# Nanobody designs against phosphoribosyl-ATP pyrophosphatase

The target was phosphoribosyl-ATP pyrophosphatase from Planctomycetota.

Target sequence: MSEPQTVLTRLMATIEDRQANPSEKSYTSQLLAGGVAKIGAKITEEAAEVVEAAGEPGDAGREHLVREAADLVYHLLVMLAHRGSNLAEVEAELAHRFGISGLEEKAAR

Starting nanobody (VHH), numbered sequentially rather than by an antibody scheme: QLQLVESGGGLVQAGGSMRLSCAASRNVARYLMGWHRQAPGKQRELVAKIWFELPDYADSVKGRFTISRDNTKNTVYLQMNSLKVEDTAVYYCAAFSTKTGKTYWGQGTQVTVSS

In silico complex, binder last:
């Protein structure tokens, strides 16, 4: 049984492709060229906007929060790519902490 | 006060190609950019959108149309290949701000596909 590729997986793959095939036209390439300082500034900015949006009332605040969270996730994935990591490694770390999956089974072997 | 100006429309024969451009008055790298179209007597419909490097397309144009962007020029493109008479419409550029939730629209450019 195959699963459709999730949006986050597609996004990670797109970022990795841009890392391998840089372009002056690409925002992702500009971030990667700027390194930890540039990417980190955006992560901090988006994180602050998430907190601000979370304090806003009603459906408008919730919708704003979702938009800012999406922007934050994008920049986190760019940082992972910059340092040679990826979404799958983050998922594996979380699975390990929760005792989920074949990571426990493989370790027991 | 983001301004969007479409260009590149006109008359083209079926099977032909055309490239639309949307010039933004300022940086739009972080906007969800899109192309919509409205045929006579029809509702405006999404044709293609792009968020950062992730494109998405309406089923009716998949494989024929390509959305792309050049952030050094604050410009978004729609490459339209294998054009059909049913692609005849006014094409509008749209920019959705993920920060404010507002959508900005261009004035549109006419694309007419003749048989």
């Amino acid at each position: 049984m195959s699963e459709p590729q999730t949006v986050l997986t597609r996004l990670m793959a797109t970022i990795e492709d841009r890392q391998a095939n840089p372009s002056e036209k690409s925002y992702t390439s500009q971030l990667l060229a700027g390194g930890v300082a540039k990417i980190g500034a955006k992560i901090t900015e988006e994180a602050a906007e998430v907190v601000e949006a979370a304090g806003e009332p009603g459906d408008a605040g919730r919708e704003h929060l979702v938009r800012e969270a999406a922007d934050l996730v994008y920049h986190l994935l760019v940082m992972l790519a910059h340092r040679g990591s990826n979404l799958a490694e983050v998922e594996a770390e979380l699975a390990h902490r929760f005792g989920i999956s074949g990571l426990e089974e493989k370790a027991a072997r | 006060q983001l301004q969007l100006v479409e260009s590149g429309g006109g008359l083209v024969q079926a099977g032909g190609s055309m490239r639309l451009s949307c010039a933004a008055s300022r940086n739009v790298a972080r906007y969800l950019m899109g192309w919509h179209r409205q045929a006579p007597g029809k509702q405006r419909e999404l044709v293609a959108k792009i968020w950062f490097e992730l494109p998405d397309y309406a089923d009716s144009v998949k494989g024929r149309f390509t959305i792309s962007r050049d952030n050094t020029k604050n410009t978004v493109y729609l490459q339209m290949n294998s054009l059909k008479v049913e692609d005849t419409a006014v094409y509008y550029c749209a920019a959705f701000s993920t920060k404010t939730g507002k959508t900005y629209w261009g004035q549109g450019t006419q694309v007419t596909v003749s048989s």

All structures and effects on binding were computed from predictions of the interface, not measured.

## 1. W51Q and K99Y

Together, W51Q in CDR2 and K99Y in CDR3 were predicted to boost binding. W51 had rested against target A70 and Y74, whereas Q51 only grazed target D71. Y99 gave up the lysine's salt bridges to target E46, E49, E68 and D71, instead packing against target E49, E52 and H64 and hydrogen-bonding to E52.

Elsewhere, binder R30 gained salt bridges to target E49 and D71, and binder F52 exchanged target Y27 for L11. Neither mutation could be credited alone, and both entered the running best.

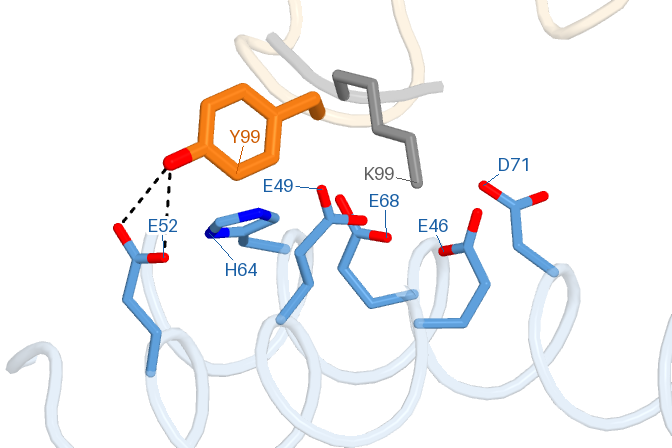
K99Y, with the old side chain in gray, the new one in orange, and target E46, E49, E52, H64, E68 and D71 in blue. Dashes in these pictures mark polar contacts in a single prediction; the description keeps to bonds found in a majority of the models.

## 2. E53N

Computed binding went down sharply with E53N in CDR2, and the mutation was dropped. E53 had formed a salt bridge with target R18 and hydrogen bonds to target S26 and the Y27 backbone. The variant could not be placed reliably on the target. Asparagine can hydrogen-bond but has no charge, which suggested that the pairing with R18 mattered.

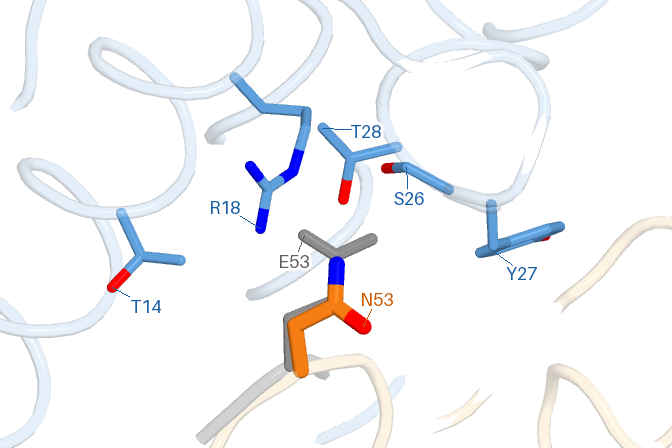
E53N laid onto the earlier design's pose, with target R18, S26 and Y27.

## 3. Y99N

Y99N left computed binding essentially unchanged. N99 kept the backbone hydrogen bond to target H64 but lost the tyrosine's side-chain contacts with target E49, E52 and H64. Binder R30 also lost its bridges to target E49 and D71 while settling against target Y27. The aromatic ring therefore appeared dispensable, though Y99 stayed in the running best.

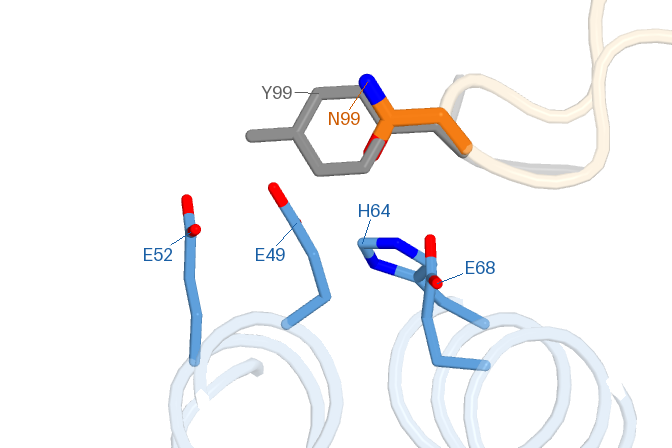
Y99N beside target E49, E52, H64 and E68.

## 4. R30E

The design carrying R30E in CDR1 was expected to be a stronger binder and became the running best. R30 had formed salt bridges with target E45, E46, E49, E68 and D71, but sat near the positive target K42. E30 paired with K42 and lay against target Y27, at the price of approaching the negative target E46.

Turning repulsion from K42 into attraction may have outweighed the lost bridges. Even a largely acidic surface can hold a spot that suits an acid.

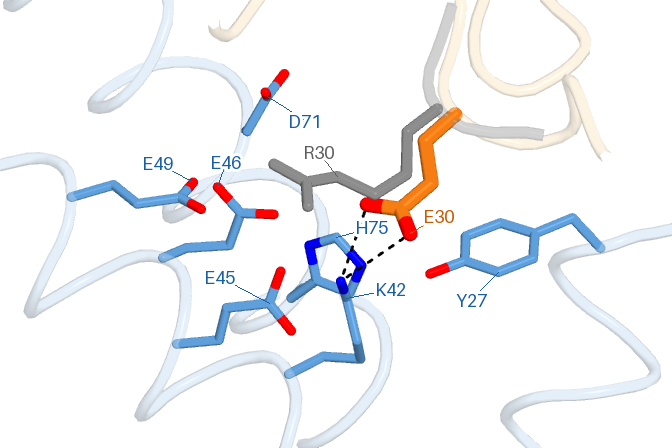
R30E among target Y27, K42, E45, E46, E49 and D71.

## 5. A29L and T100L

Combining A29L in CDR1 with T100L in CDR3 was predicted to diminish binding, so neither was kept. L29 leaned on target Y27 as alanine had, and L100, like threonine, only brushed target R67. The added hydrophobic bulk found no new partners, but the contacts did not explain the decline or assign it to either mutation.

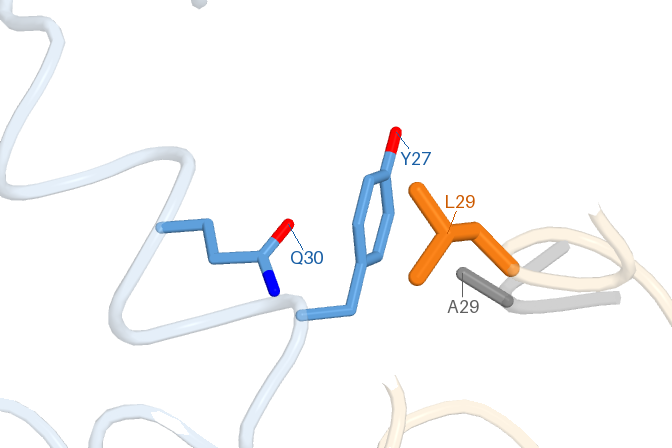
A29L next to target Y27 and Q30.

## 6. G101W

G101W in CDR3 was expected to make a much weaker binder and was discarded. G101 had made only marginal contact with target R67, and the tryptophan design had no dependable predicted arrangement. The loop may have needed the small size or backbone freedom of glycine.

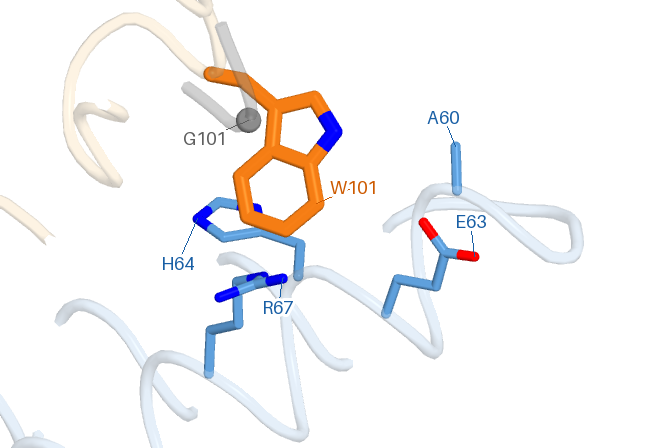
G101W with target A60, E63, H64 and R67.

## 7. F52M

With F52M in CDR2, computed binding went down. F52 had packed against target D71 and Y74. Methionine reached target L11, A70 and Y74, while binder L54 lost contact with target R10. A flexible chain plausibly fitted beside Y74 less well than a flat aromatic ring, despite its new neighbours. The running best retained F52.

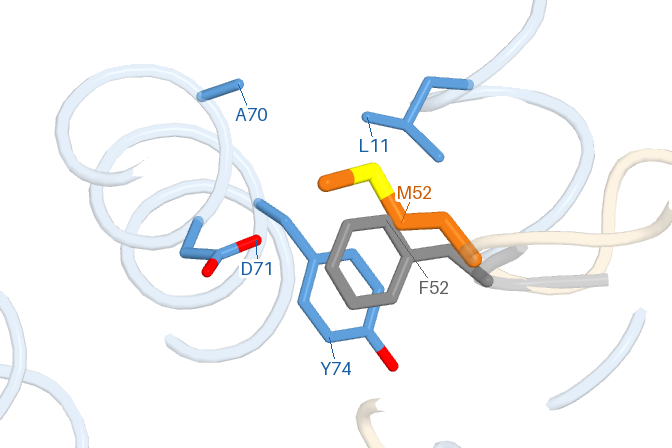
F52M near target L11, A70, D71 and Y74.

## 8. A29W

A29W was predicted to diminish binding and was not carried forward. Tryptophan preserved the contact with target Y27 and added one with target Q30. The extra contact brought no overall benefit, perhaps because a large ring was awkward to accommodate where a methyl group had sufficed.

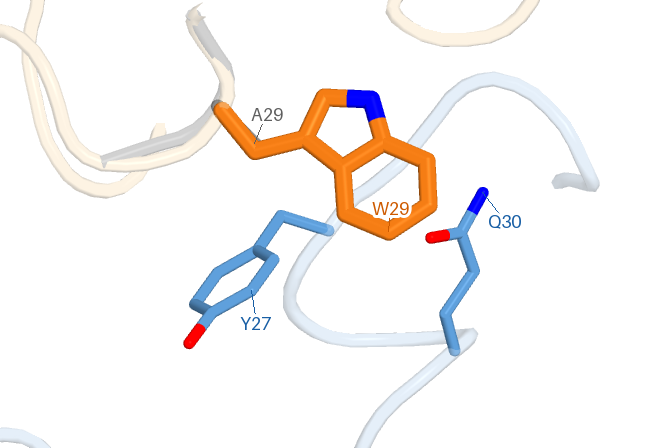
A29W alongside target Y27 and Q30.

## 9. E30N and Y99W

Computed binding fell steeply when E30N and Y99W were combined, leaving the running best unchanged. N30 lost the salt bridge to target K42 and scarcely reached either it or target Y27. W99 kept the backbone hydrogen bond to target H64 and lay against target E49, H64 and E68, losing the bond to target E52. The missing charge at binder position 30 was a plausible cause, although the tryptophan could also have contributed.

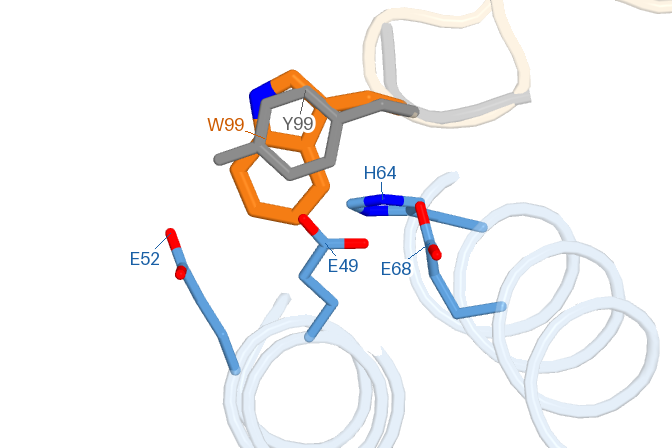
Y99W among target E49, E52, H64 and E68.

## 10. A29Y

The A29Y design was expected to be a weaker binder, so alanine stayed. Both side chains rested on target Y27, and the contacts offered no explanation. Taken with the leucine and tryptophan designs, the result suggested limited room at binder position 29.

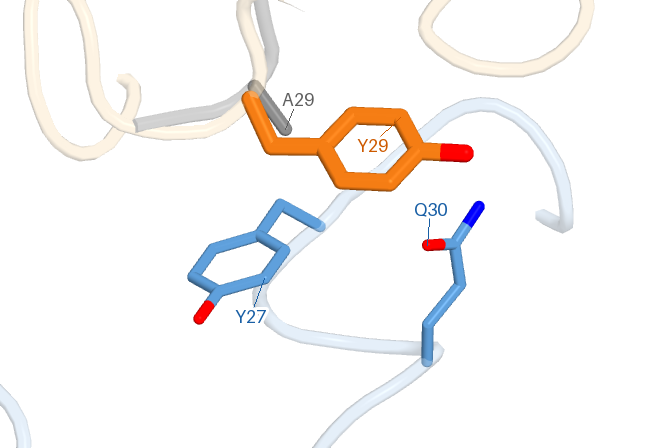
A29Y beside target Y27 and Q30.

## 11. T98W

T98W in CDR3 was predicted to diminish binding greatly and was rejected. T98 had nestled against target R67, bonded to it through the backbone, and hydrogen-bonded to target D71. No trustworthy complex emerged with tryptophan. A compact, hydroxyl-bearing side chain probably suited this charged spot in a way that a bulky ring could not.

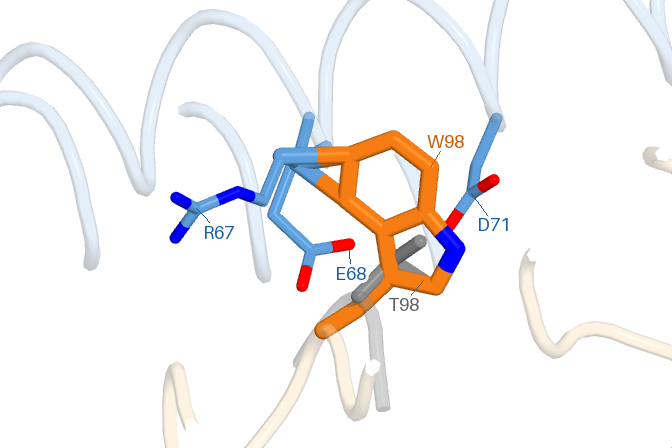
T98W with target R67, E68 and D71.

## 12. E30D and L54F

A much weaker binder was expected from E30D together with L54F in CDR2, and neither was retained. The shorter D30 still paired with target K42, but lost target Y27 and sat near the like charges of both target E45 and E46. F54 met target L11 and T14 in place of the leucine's partner, target R10.

Binder F52 gained contact with target Y27, and binder E53 a hydrogen bond to target T28, without offsetting the loss. Either mutation, or both, could have been responsible.

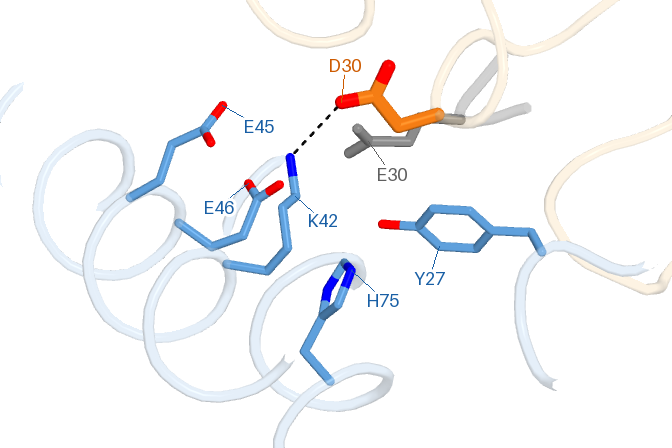
E30D near target Y27, K42, E45 and E46.

## 13. E53A

E53A sent computed binding far down and was set aside. Alanine removed the carboxylate that had paired with target R18 and could offer no side-chain hydrogen bond to target S26. The variant's position on the target was uncertain. As with asparagine, the result pointed to a need for negative charge here.

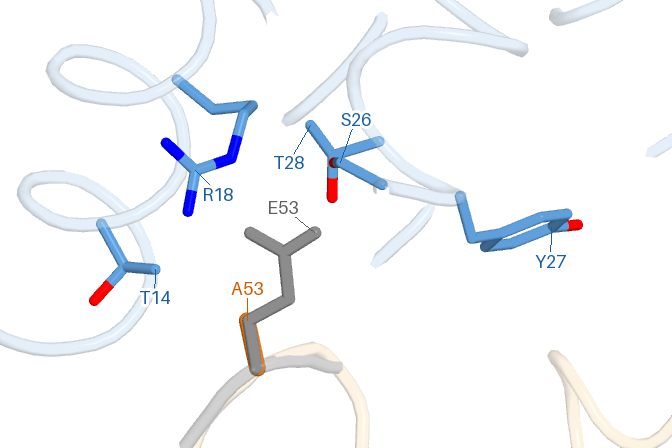
E53A superimposed on the earlier design's pose, with target R18, S26 and Y27.

## 14. F96Q

Computed binding held about level with F96Q in CDR3. F96 had lain against target R67, whereas Q96 had no consistent partner, and binder Y99 gained a backbone hydrogen bond to R67. Either the ring contributed little or the new bond made up for it. The running best kept F96.

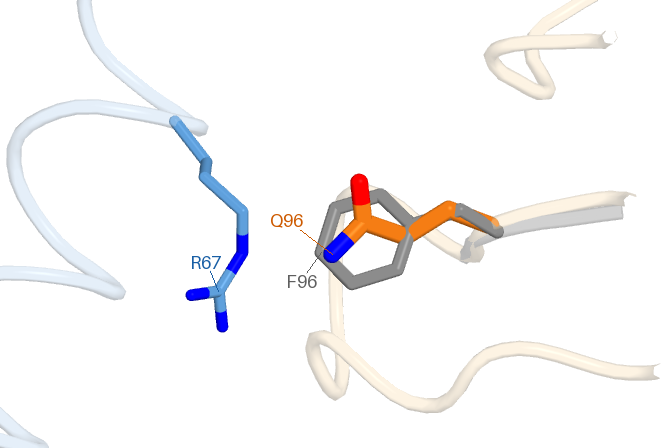
F96Q next to target R67.

## 15. G101N

G101N was predicted to diminish binding severely, so glycine remained. Asparagine turned a glancing contact with target R67 into packing and a hydrogen bond. Binder E53 also gained a bond to target T28, but binder Y99 stopped packing against target H64. Since tryptophan had fared similarly, a side chain at position 101 may have disturbed the shape of CDR3, whatever local contacts it added.

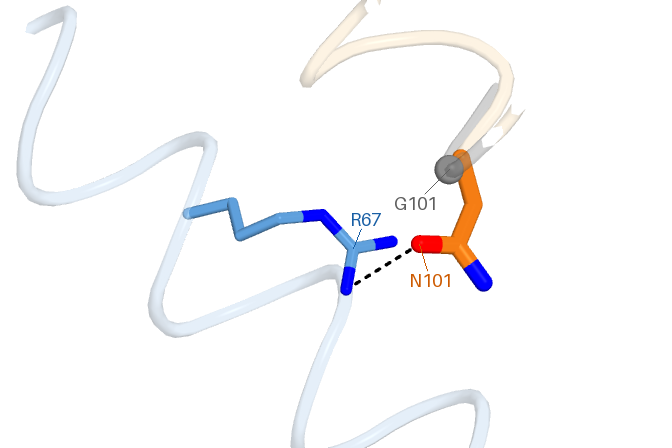
G101N beside target R67.

## 16. F52V

The F52V design was expected to be a far weaker binder and was dropped. Valine touched target Y74 but no longer target D71. Binder L54 again lost target R10, although binder E53 gained hydrogen bonds to target T28. The order of phenylalanine, then methionine, then valine suggested that this site rewarded both reach and a broad hydrophobic face.

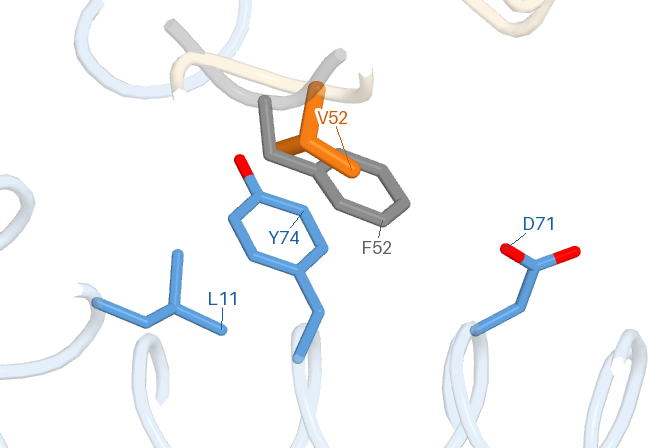
F52V with target L11, D71 and Y74.

## 17. F52R and Y99F

Pairing F52R with Y99F drove computed binding down heavily, and both were discarded. The complex could not be modelled with confidence, so new contacts were unknown. Arginine put a charge where a ring had met target Y74, while F99 lacked the hydroxyl for bonding to target E52. Earlier sensitivity at binder position 52 and tolerance of Y99N made F52R the likelier cause, though it was not isolated.

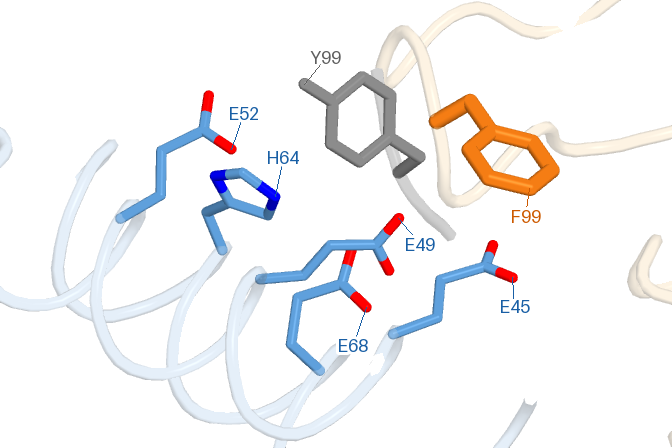
Y99F laid onto the earlier design's pose, with target E49, E52, H64 and E68.

## 18. E53D

Computed binding went up with E53D, which joined the running best. Aspartate preserved both the salt bridge to target R18 and the hydrogen bond to target S26, while binder F52 lost contact with target D71. These contacts did not account for the gain. The shorter acid may have held the same partners with less flexibility to give up.

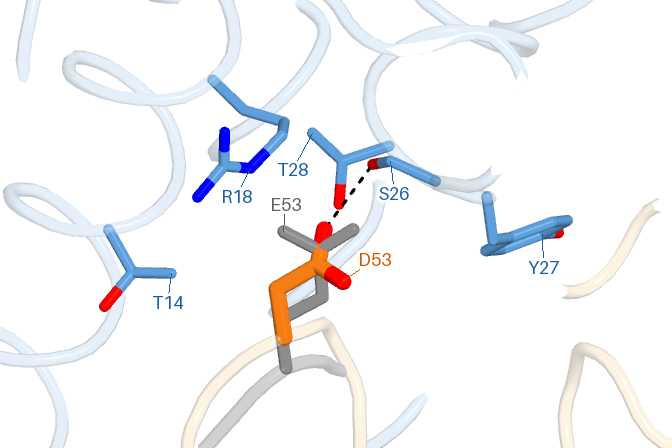
E53D near target R18, S26 and Y27.

## 19. A29R and L54R

A29R and L54R together were predicted to diminish binding greatly, and the running best stood. A29 had rested on target Y27 and L54 on target R10, but the variant yielded no reliable placement. Crowding at binder position 29 and repulsion between binder R54 and target R10 were both plausible and could not be separated.

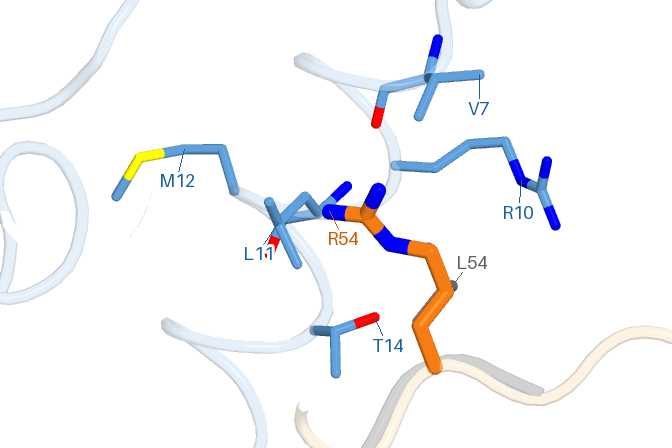
L54R superimposed on the earlier design's pose, with target R10, L11 and T14.

## The final design

Design 18 was the overall best, carrying R30E, W51Q, E53D and K99Y. It was expected to be a much stronger binder than the starting nanobody, and its interface was predicted with confidence.

Final sequence: QLQLVESGGGLVQAGGSMRLSCAASRNVAEYLMGWHRQAPGKQRELVAKIQFDLPDYADSVKGRFTISRDNTKNTVYLQMNSLKVEDTAVYYCAAFSTYTGKTYWGQGTQVTVSS

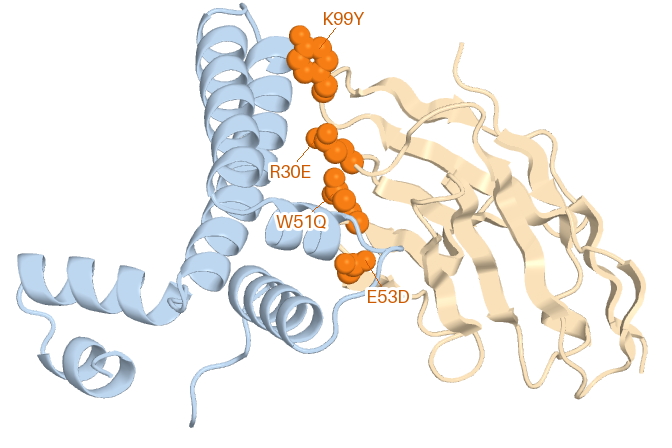
The whole final complex, with the target in pale blue, the binder in pale orange and the side chains that differ from the start as orange spheres.

## What the predictions favored

The predictions favored two acids on the binder, each facing a positive target residue. At position 53, aspartate did best against target R18 and S26, followed by glutamate, with neutral replacements far behind. At position 30, glutamate paired with target K42 while resting on target Y27 and outperformed arginine. Asparagine and aspartate there fared poorly, but each came with a second mutation.

Around these acids, the predictions preferred aromatic binder F52 against target L11 and Y74, small A29 against target Y27, compact and polar T98 at target R67 and D71, and glycine at binder position 101. Binder L54 lay on target R10, though its replacements were never examined alone. Framework residues D70, N71 and T72 contacted the target loop at E24 and K25 and were never varied.

Binder positions 96 and 99 were more forgiving, accepting glutamine and asparagine respectively. The backbone hydrogen bond from position 99 to target H64 persisted across several side chains, and the separate value of binder Q51 remained unknown.

The predictions disfavored neutralizing binder position 53, replacing the ring at 52, and enlarging 29, 98 or 101. Added contacts alone were a poor guide, and local charge pairing and side-chain size appeared to matter more for computed binding.